Substitutions in a minibinder for Campylobacter hydroxymethylpyrimidine kinase

The target is hydroxymethylpyrimidine kinase from Campylobacter: MKKILIIAGSCNSGTAGLQADIKTCARLNCYSATAVTSLVAETTDAIKSVVCLEPSFVKDQLSTLAEEFSFDAIKIGMLFSEEIMDVVREFLLTQKAKVVLDPVCVSKSGHKLIKDSAVEKLKELMKLATVATPNLDEANVLFGGNFKDLPCDIIVKKRVSEGNSIDTLYRKDGSLQNFKTPLANPLVMSGTGCTFSTALACYLAKGKSLEEAIGLSKEYICSIIKESIDTKLGKNRLLWHGAK

The starting binder is: MTEEEKRELLREFKEKAEEFREEARELEEKLEEGTATDEDLEELEEKTEELFEMFEELMDEYPDSDSAFALVFLAFRRVDHLFSEIEELFSLQ

Predicted complex (target, then binder):
Amino acid sequence: MKKILIIAGSCNSGTAGLQADIKTCARLNCYSATAVTSLVAETTDAIKSVVCLEPSFVKDQLSTLAEEFSFDAIKIGMLFSEEIMDVVREFLLTQKAKVVLDPVCVSKSGHKLIKDSAVEKLKELMKLATVATPNLDEANVLFGGNFKDLPCDIIVKKRVSEGNSIDTLYRKDGSLQNFKTPLANPLVMSGTGCTFSTALACYLAKGKSLEEAIGLSKEYICSIIKESIDTKLGKNRLLWHGAK
Amino acid sequence: MTEEEKRELLREFKEKAEEFREEARELEEKLEEGTATDEDLEELEEKTEELFEMFEELMDEYPDSDSAFALVFLAFRRVDHLFSEIEELFSLQ
């Protein structure tokens, strides 16, 4: 059984974050442990309150787990603060696991959501990642459209074309590869980004090459979207991560 | 800003984010009925930009580790995600 560490915020509605990641790991036959960065009180529609955890408590979770567990992969989601980025970076320096980083710094509409100093810390963290999963706008903020001197390989969601979803892997060596899958749903469903990153971590932990892991992760996402469209969980279109 | 002014801006942000969510859901219904217009989308986009301006102001006033700002961060990401969903719906008309 491969062991995955999830470093992310809790989403109590189960639609995203750590809850979605745990369900994804279970569906893909991986054991998951967690280090929580925040707690939320939310419905699928609204966020009512948030508690951001102290960096020292995030550190305690990581160091305590490391006393017993050796992880095969680490999936990193939302970190919130520069101090938590530093805690995670120091932890990763002690680890040999595959690392998948979701570098959340830009909204889908292109707005930068973190300060320049946090962007620089995020790029330092990426030097320890096996692969990062930015959207196109995040990749542009991080790298200015220049993908020739990357801190790690990145898989970028570029476009929808002719009923297909196309993502592009940019490697540190300058090579690239496109991954094309049929568009499973024209509507964006909550949690697909973090679920993709966690599926990627699971397949890398199982010993798949990065190319194979990306392909399998896209197939998994497409499959659970198709199975989830008619579930009618709550008011929104929710993923069923256990769908087969 | 004073502490009182910061708290007022935070409350205003939360209220406007909730209003945005309601308006976005109404626009989704218009899209399903075939009654949505480009001006409906433009109005919703303007509200997203207003919320982003408030987001930036709050980001300057709070440490990034502050729980109140963490709520602002996640709420704005929810607003942005919902707007992107509606944009996709428009592109499929």
């Amino acid at each position: 059984m491969k062991k995955i560490l999830i470093i992310a915020g809790s989403c109590n509605s189960g639609t995203a974050g750590l809850q979605a990641d745990i369900k994804t790991c279970a569906r893909l036959n991986c054991y998951s442990a967690t280090a929580v960065t925040s707690l939320v009180a939310e419905t699928t529609d609204a966020i009512k309150s948030v508690v951001c955890l102290e960096p020292s408590f995030v550190k305690d979770q990581l160091s305590t787990l490391a006393e017993e567990f050796s992880f095969d992969a680490i999936k990193i989601g939302m970190l919130f603060s520069e101090e938590i980025m530093d805690v995670v970076r120091e932890f990763l320096l002690t680890q040999k696991a595959k690392v998948v980083l979701d570098p959340v710094c830009v909204s889908k509409s292109g707005h930068k959501l973190i300060k320049d100093s946090a962007v620089e810390k995020l790029k330092e963290l990426m030097k320890l990642a096996t692969v990062a999963t930015p959207n196109l706008d995040e990749a542009n903020v991080l790298f200015g459209g220049n993908f020739k001197d990357l801190p790690c390989d990145i898989i970028v969601k570029k476009r929808v074309s002719e009923g297909n979803s196309i993502d592009t892997l940019y490697r540190k060596d300058g090579s690239l590869q496109n991954f094309k899958t049929p568009l499973a749903n024209p509507l964006v469903m909550s949690g697909t980004g973090c679920t993709f990153s966690t599926a990627l971590a699971c397949y890398l932990a199982k010993g798949k090459s990065l190319e194979e892991a990306i392909g399998l992760s896209k197939e998994y996402i497409c499959s659970i979207i198709k199975e989830s469209i008619d579930t009618k969980l709550g008011k929104n279109r929710l993923l069923w991560h256990g769908a087969k | 800003m004073t502490e009182e002014e910061k708290r007022e801006l935070l409350r205003e942000f939360k209220e406007k984010a909730e209003e945005f969510r309601e308006e976005a859901r109404e626009l989704e219904e218009k899209l399903e009925e075939g009654t949505a217009t480009d001006e409906d989308l433009e109005e919703l986009e303007e509200k997203t930009e207003e919320l982003f301006e408030m987001f930036e102001e709050l980001m300057d006033e709070y440490p990034d580790s502050d729980s109140a700002f963490a709520l602002v961060f996640l709420a704005f990401r929810r607003v942005d995600h919902l707007f992107s969903e509606i944009e996709e719906l428009f592109s499929l008309q």

All structures and outcomes here are computed, so every change in binding is a prediction rather than a measurement.

The first candidate is F52Y, in the binder's second helix, where Phe52 rests against the target's His111. Predicted binding is about the same as for the starting design, which remains the reference. Tyrosine keeps that contact and adds a hydrogen bond to the backbone of target Lys112, which may only repay the cost of taking its hydroxyl out of water.

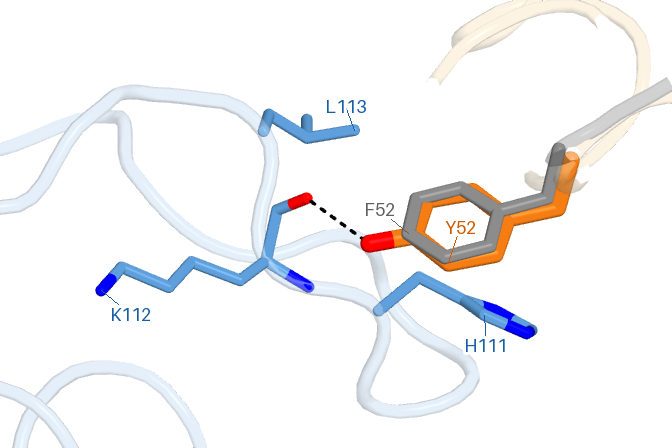
F52Y near target His111, Lys112 and Leu113, with the old side chain in gray, the new one in orange and target residues in blue. Dashes in these pictures mark polar contacts in a single prediction; some don't hold up in repeat predictions, and the text doesn't count them.

R78K alters the third helix, where Arg78 forms a salt bridge with the target's Glu42, hydrogen bonds to the Thr44 backbone and touches Ile47. Computed binding goes up, and this candidate becomes the reference. Lysine keeps those interactions, adds a hydrogen bond to the backbone of target Thr43 and lies closely along Glu42, Thr44 and Asp45. Its compact charged tip probably fits this acidic turn better than arginine's broad, flat one.

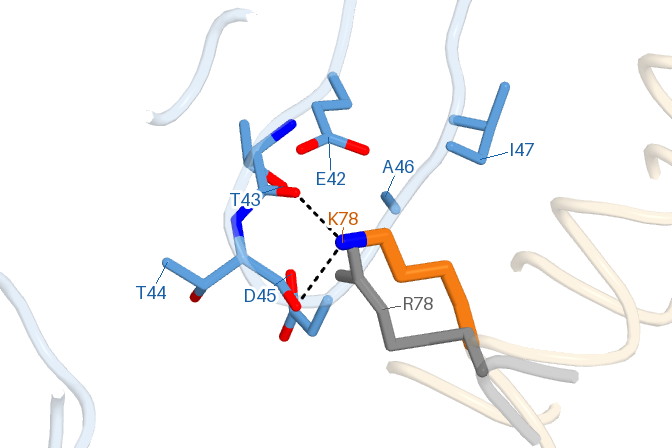
R78K beside target residues Glu42 through Ile47.

In the first helix, R25Y replaces an arginine that makes a salt bridge with the target's Asp45. Predicted binding holds level, so Arg25 stays. Tyrosine hydrogen bonds to Asp45 and also reaches target Lys235, perhaps making up for the lost charge pair.

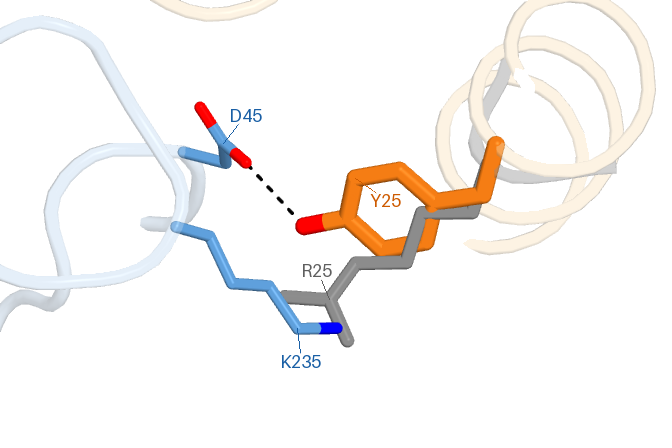
R25Y with target Asp45 and Lys235.

A70L enlarges a third-helix residue that sits against the target's Val50 and Phe80. There is no clear predicted gain or loss, and the reference keeps alanine. Leucine extends to target Cys52, but the binder's Leu74 loses touch with Phe80, so the added bulk seems to trade one hydrophobic contact for another.

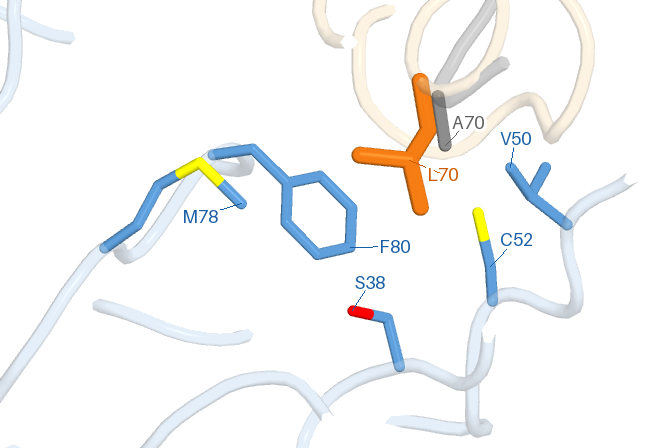
A70L among target Val50, Cys52, Met78 and Phe80.

Arg77, also in the third helix, leans on the target's Leu113, and R77F swaps it for an aromatic ring. Computed binding hardly moves, and the substitution is dropped. The ring meets target Ser107 instead of Leu113, suggesting that a positive charge is not essential here.

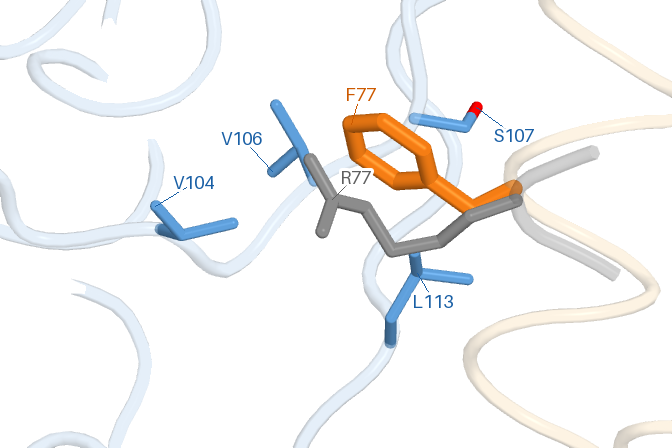
R77F near target Val104, Val106, Ser107 and Leu113.

L71M changes a third-helix leucine lying across Ser49 and Val50 on a target strand. The candidate comes out even with the reference in predicted binding and is set aside. Methionine retains only Val50, so the Ser49 contact may count for little.

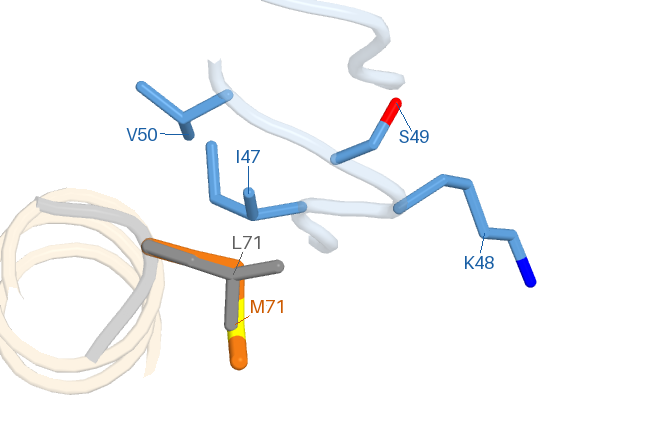
L71M along target Ile47, Lys48, Ser49 and Val50.

E49R reverses the charge of the second helix's Glu49, which hydrogen bonds to the target's His111. Predicted binding is essentially unchanged, and Glu49 remains. Arginine finds no lasting partner on the target. The original bond may be worth little, as is common where water can compete.

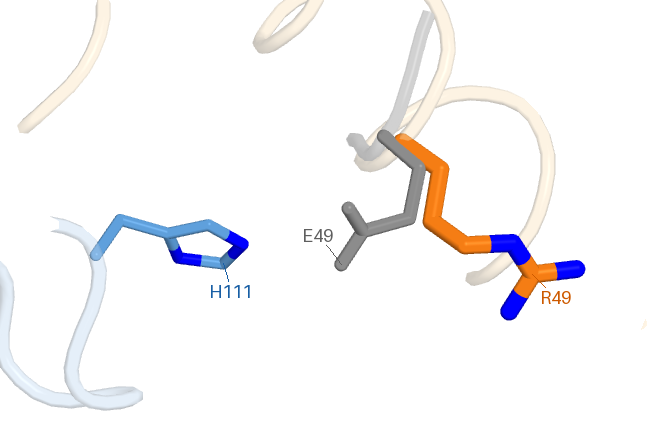
E49R next to target His111.

Near the end of the third helix, L92A trims a leucine that touches the target's Leu187. This makes no real difference to computed binding, and the reference stands. Alanine has no stable contact with the target, which suggests that this position is peripheral.

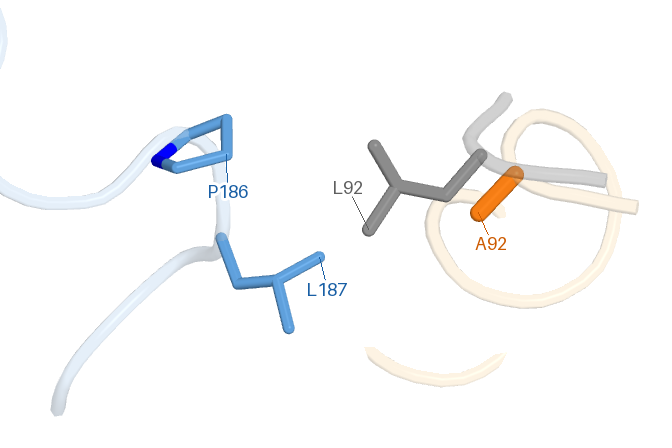
L92A near target Pro186 and Leu187.

L71E puts an acid in place of the binder leucine that covers target Ser49 and Val50. Predicted binding stays where it was, and leucine is retained. Like methionine, glutamate still touches Val50, probably through its carbon stem while its charge stays in water.

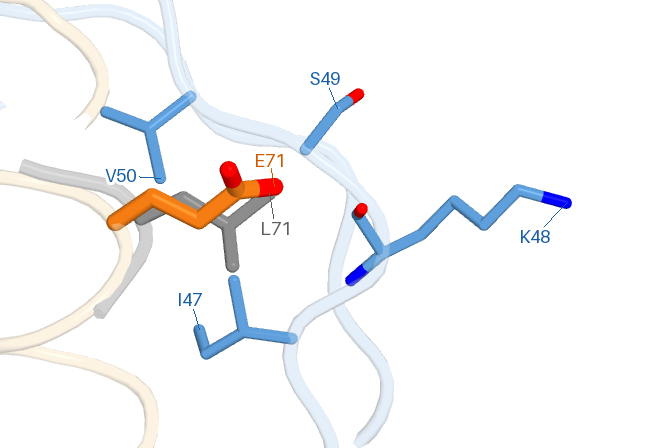
L71E beside the target strand from Ile47 to Val50.

D80R reverses a charge in the third helix. Asp80 nestles into a target loop, hydrogen bonding to Ser107, Ser109 and the backbone of Lys108 and Ser109. The result is a predicted loss, and the reference keeps Asp80. Arginine bonds to the Ser107 backbone and forms a salt bridge with target Asp137, but it brings a positive charge close to Lys108. The binder also shifts, losing contacts with target His111, Lys115 and Val50 while gaining others. A long, positive side chain apparently cannot replace a short acceptor in a loop rich in hydrogen bond donors.

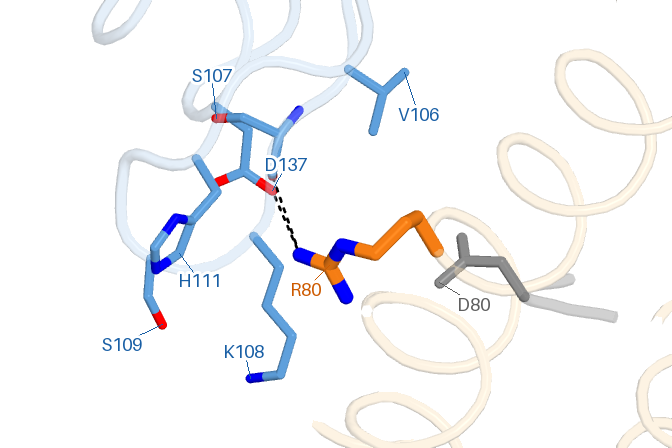
D80R with target Val106, Ser107, Lys108, Ser109 and Asp137.

R25H revisits the binder arginine paired with the target's Asp45. Computed binding neither rises nor falls appreciably, so the reference is unaltered. Histidine hydrogen bonds to Asp45, as tyrosine does, suggesting that a hydrogen bond can stand in for the salt bridge.

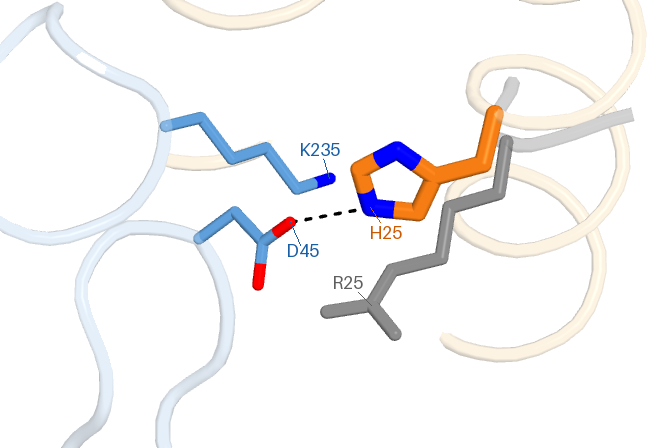
R25H near target Asp45 and Lys235.

In the third helix, H81L replaces a histidine that touches the target's Lys108, Met189 and Ser190. Predicted binding is comparable, and His81 stays. Leucine reaches only Ser190, so the ring's other contacts probably add little.

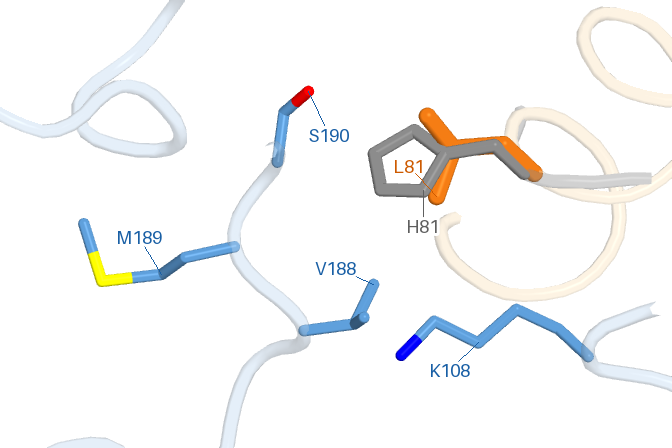
H81L among target Lys108, Val188, Met189 and Ser190.

S67P acts near the start of the third helix, where Ser67 hydrogen bonds to the backbone of target Cys52. The prediction shows no clear change, and serine is kept. Proline cannot donate that bond and only grazes target Val50 and Cys52. It is often tolerated in a helix's first turn, which may explain why it costs nothing evident.

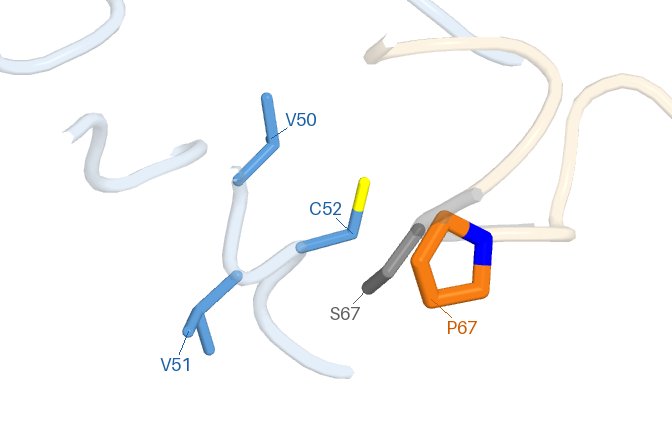
S67P near target Val50, Val51 and Cys52.

L71Y tries a large ring in place of the binder leucine on target Ser49 and Val50. Computed binding is level again, and Leu71 remains. Tyrosine touches target Ile47 and Val50, while the binder's Ala70 loses Val50. With methionine, glutamate and tyrosine all tolerated, this looks like a partly exposed site.

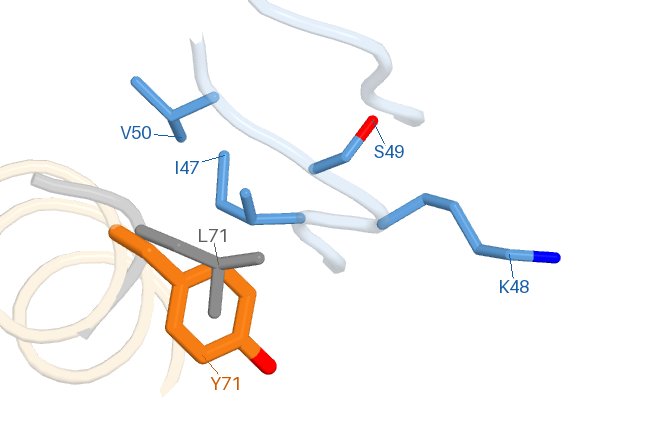
L71Y against target residues Ile47 through Val50.

E49K is another charge reversal of the binder glutamate bonded to target His111. Neither a gain nor a loss is predicted, and the reference carries on. Lysine, like arginine, makes no steady contact, reinforcing the impression that this hydrogen bond is dispensable.

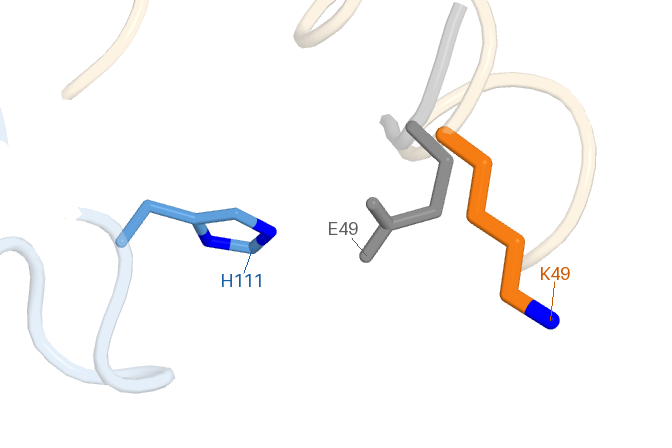
E49K next to target His111.

F73M replaces a third-helix phenylalanine that presses against the target's Met78 and Leu113. It brings a predicted gain and becomes the reference, carrying Lys78 with it. Methionine keeps both contacts and adds target Phe80, probably because a flexible chain follows this hydrophobic hollow better than a rigid ring. The binder's Tyr62 and Phe69 also engage target Lys115, but they do so in several neutral candidates too, so that is unlikely to explain the gain.

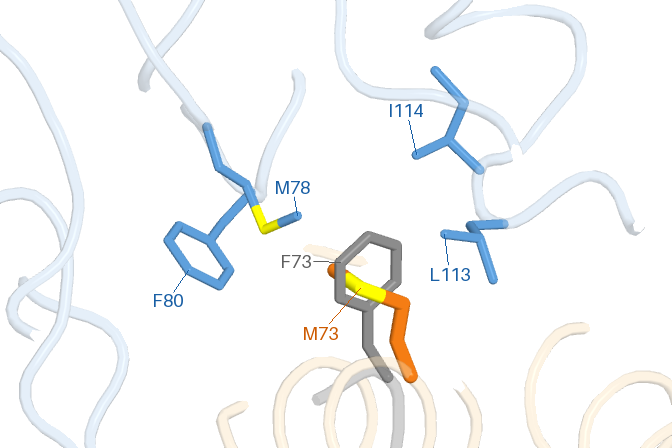
F73M among target Met78, Phe80, Leu113 and Ile114.

F52Y is now tried on the reference containing Lys78 and Met73, where the binder's Phe52 still rests on target His111. Computed binding is once more about the same, and phenylalanine stays. Tyrosine again bonds to the backbone of target Lys112, so the extra bond brings no evident benefit in either background.

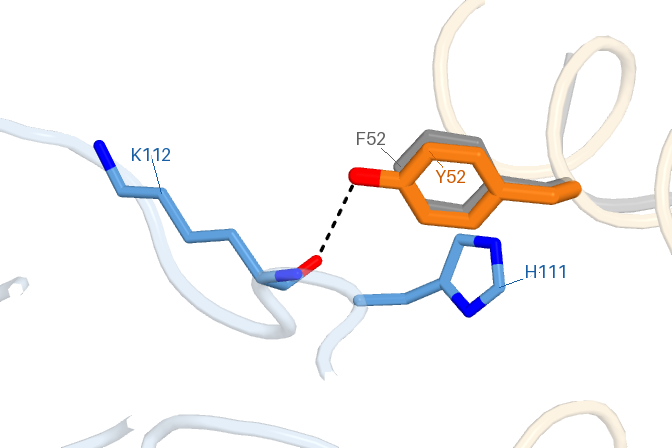
F52Y with target His111 and Lys112.

The best design combines R78K and F73M, and its predicted binding is far better than the starting design's, with a confidently modelled interface. Its sequence is: MTEEEKRELLREFKEKAEEFREEARELEEKLEEGTATDEDLEELEEKTEELFEMFEELMDEYPDSDSAFALVMLAFRKVDHLFSEIEELFSLQ

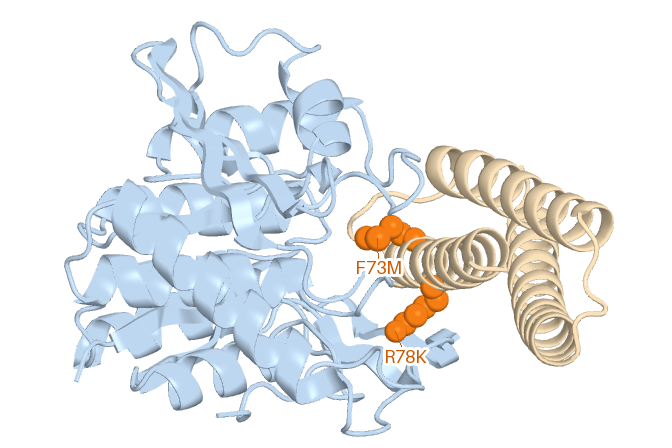
The final complex, with the target in pale blue, the binder in pale orange and the side chains that differ from the start as orange spheres.

The predictions favor a binder whose third helix fits three features of this target. The acidic turn from Glu42 to Asp45 prefers lysine to arginine at binder position 78, where it pairs with Glu42 and bonds to the backbone. The hydrophobic hollow of Met78, Phe80 and Leu113 prefers a flexible methionine to phenylalanine at position 73. The loop from Ser107 to Ser109 suits a short, acidic hydrogen bond acceptor, aspartate, at position 80. The binder's Phe55, Met59, Leu74 and Phe76 add hydrophobic contacts in the model, though their importance is untested.

Binder positions 25, 49, 52, 67, 70, 71, 77, 81 and 92 accept the substitutions tried with little predicted change, so extra bulk or an added hydrogen bond there is no sure route to a gain. The thing to avoid is arginine at position 80, and by inference other long, positive side chains facing the target's Lys108.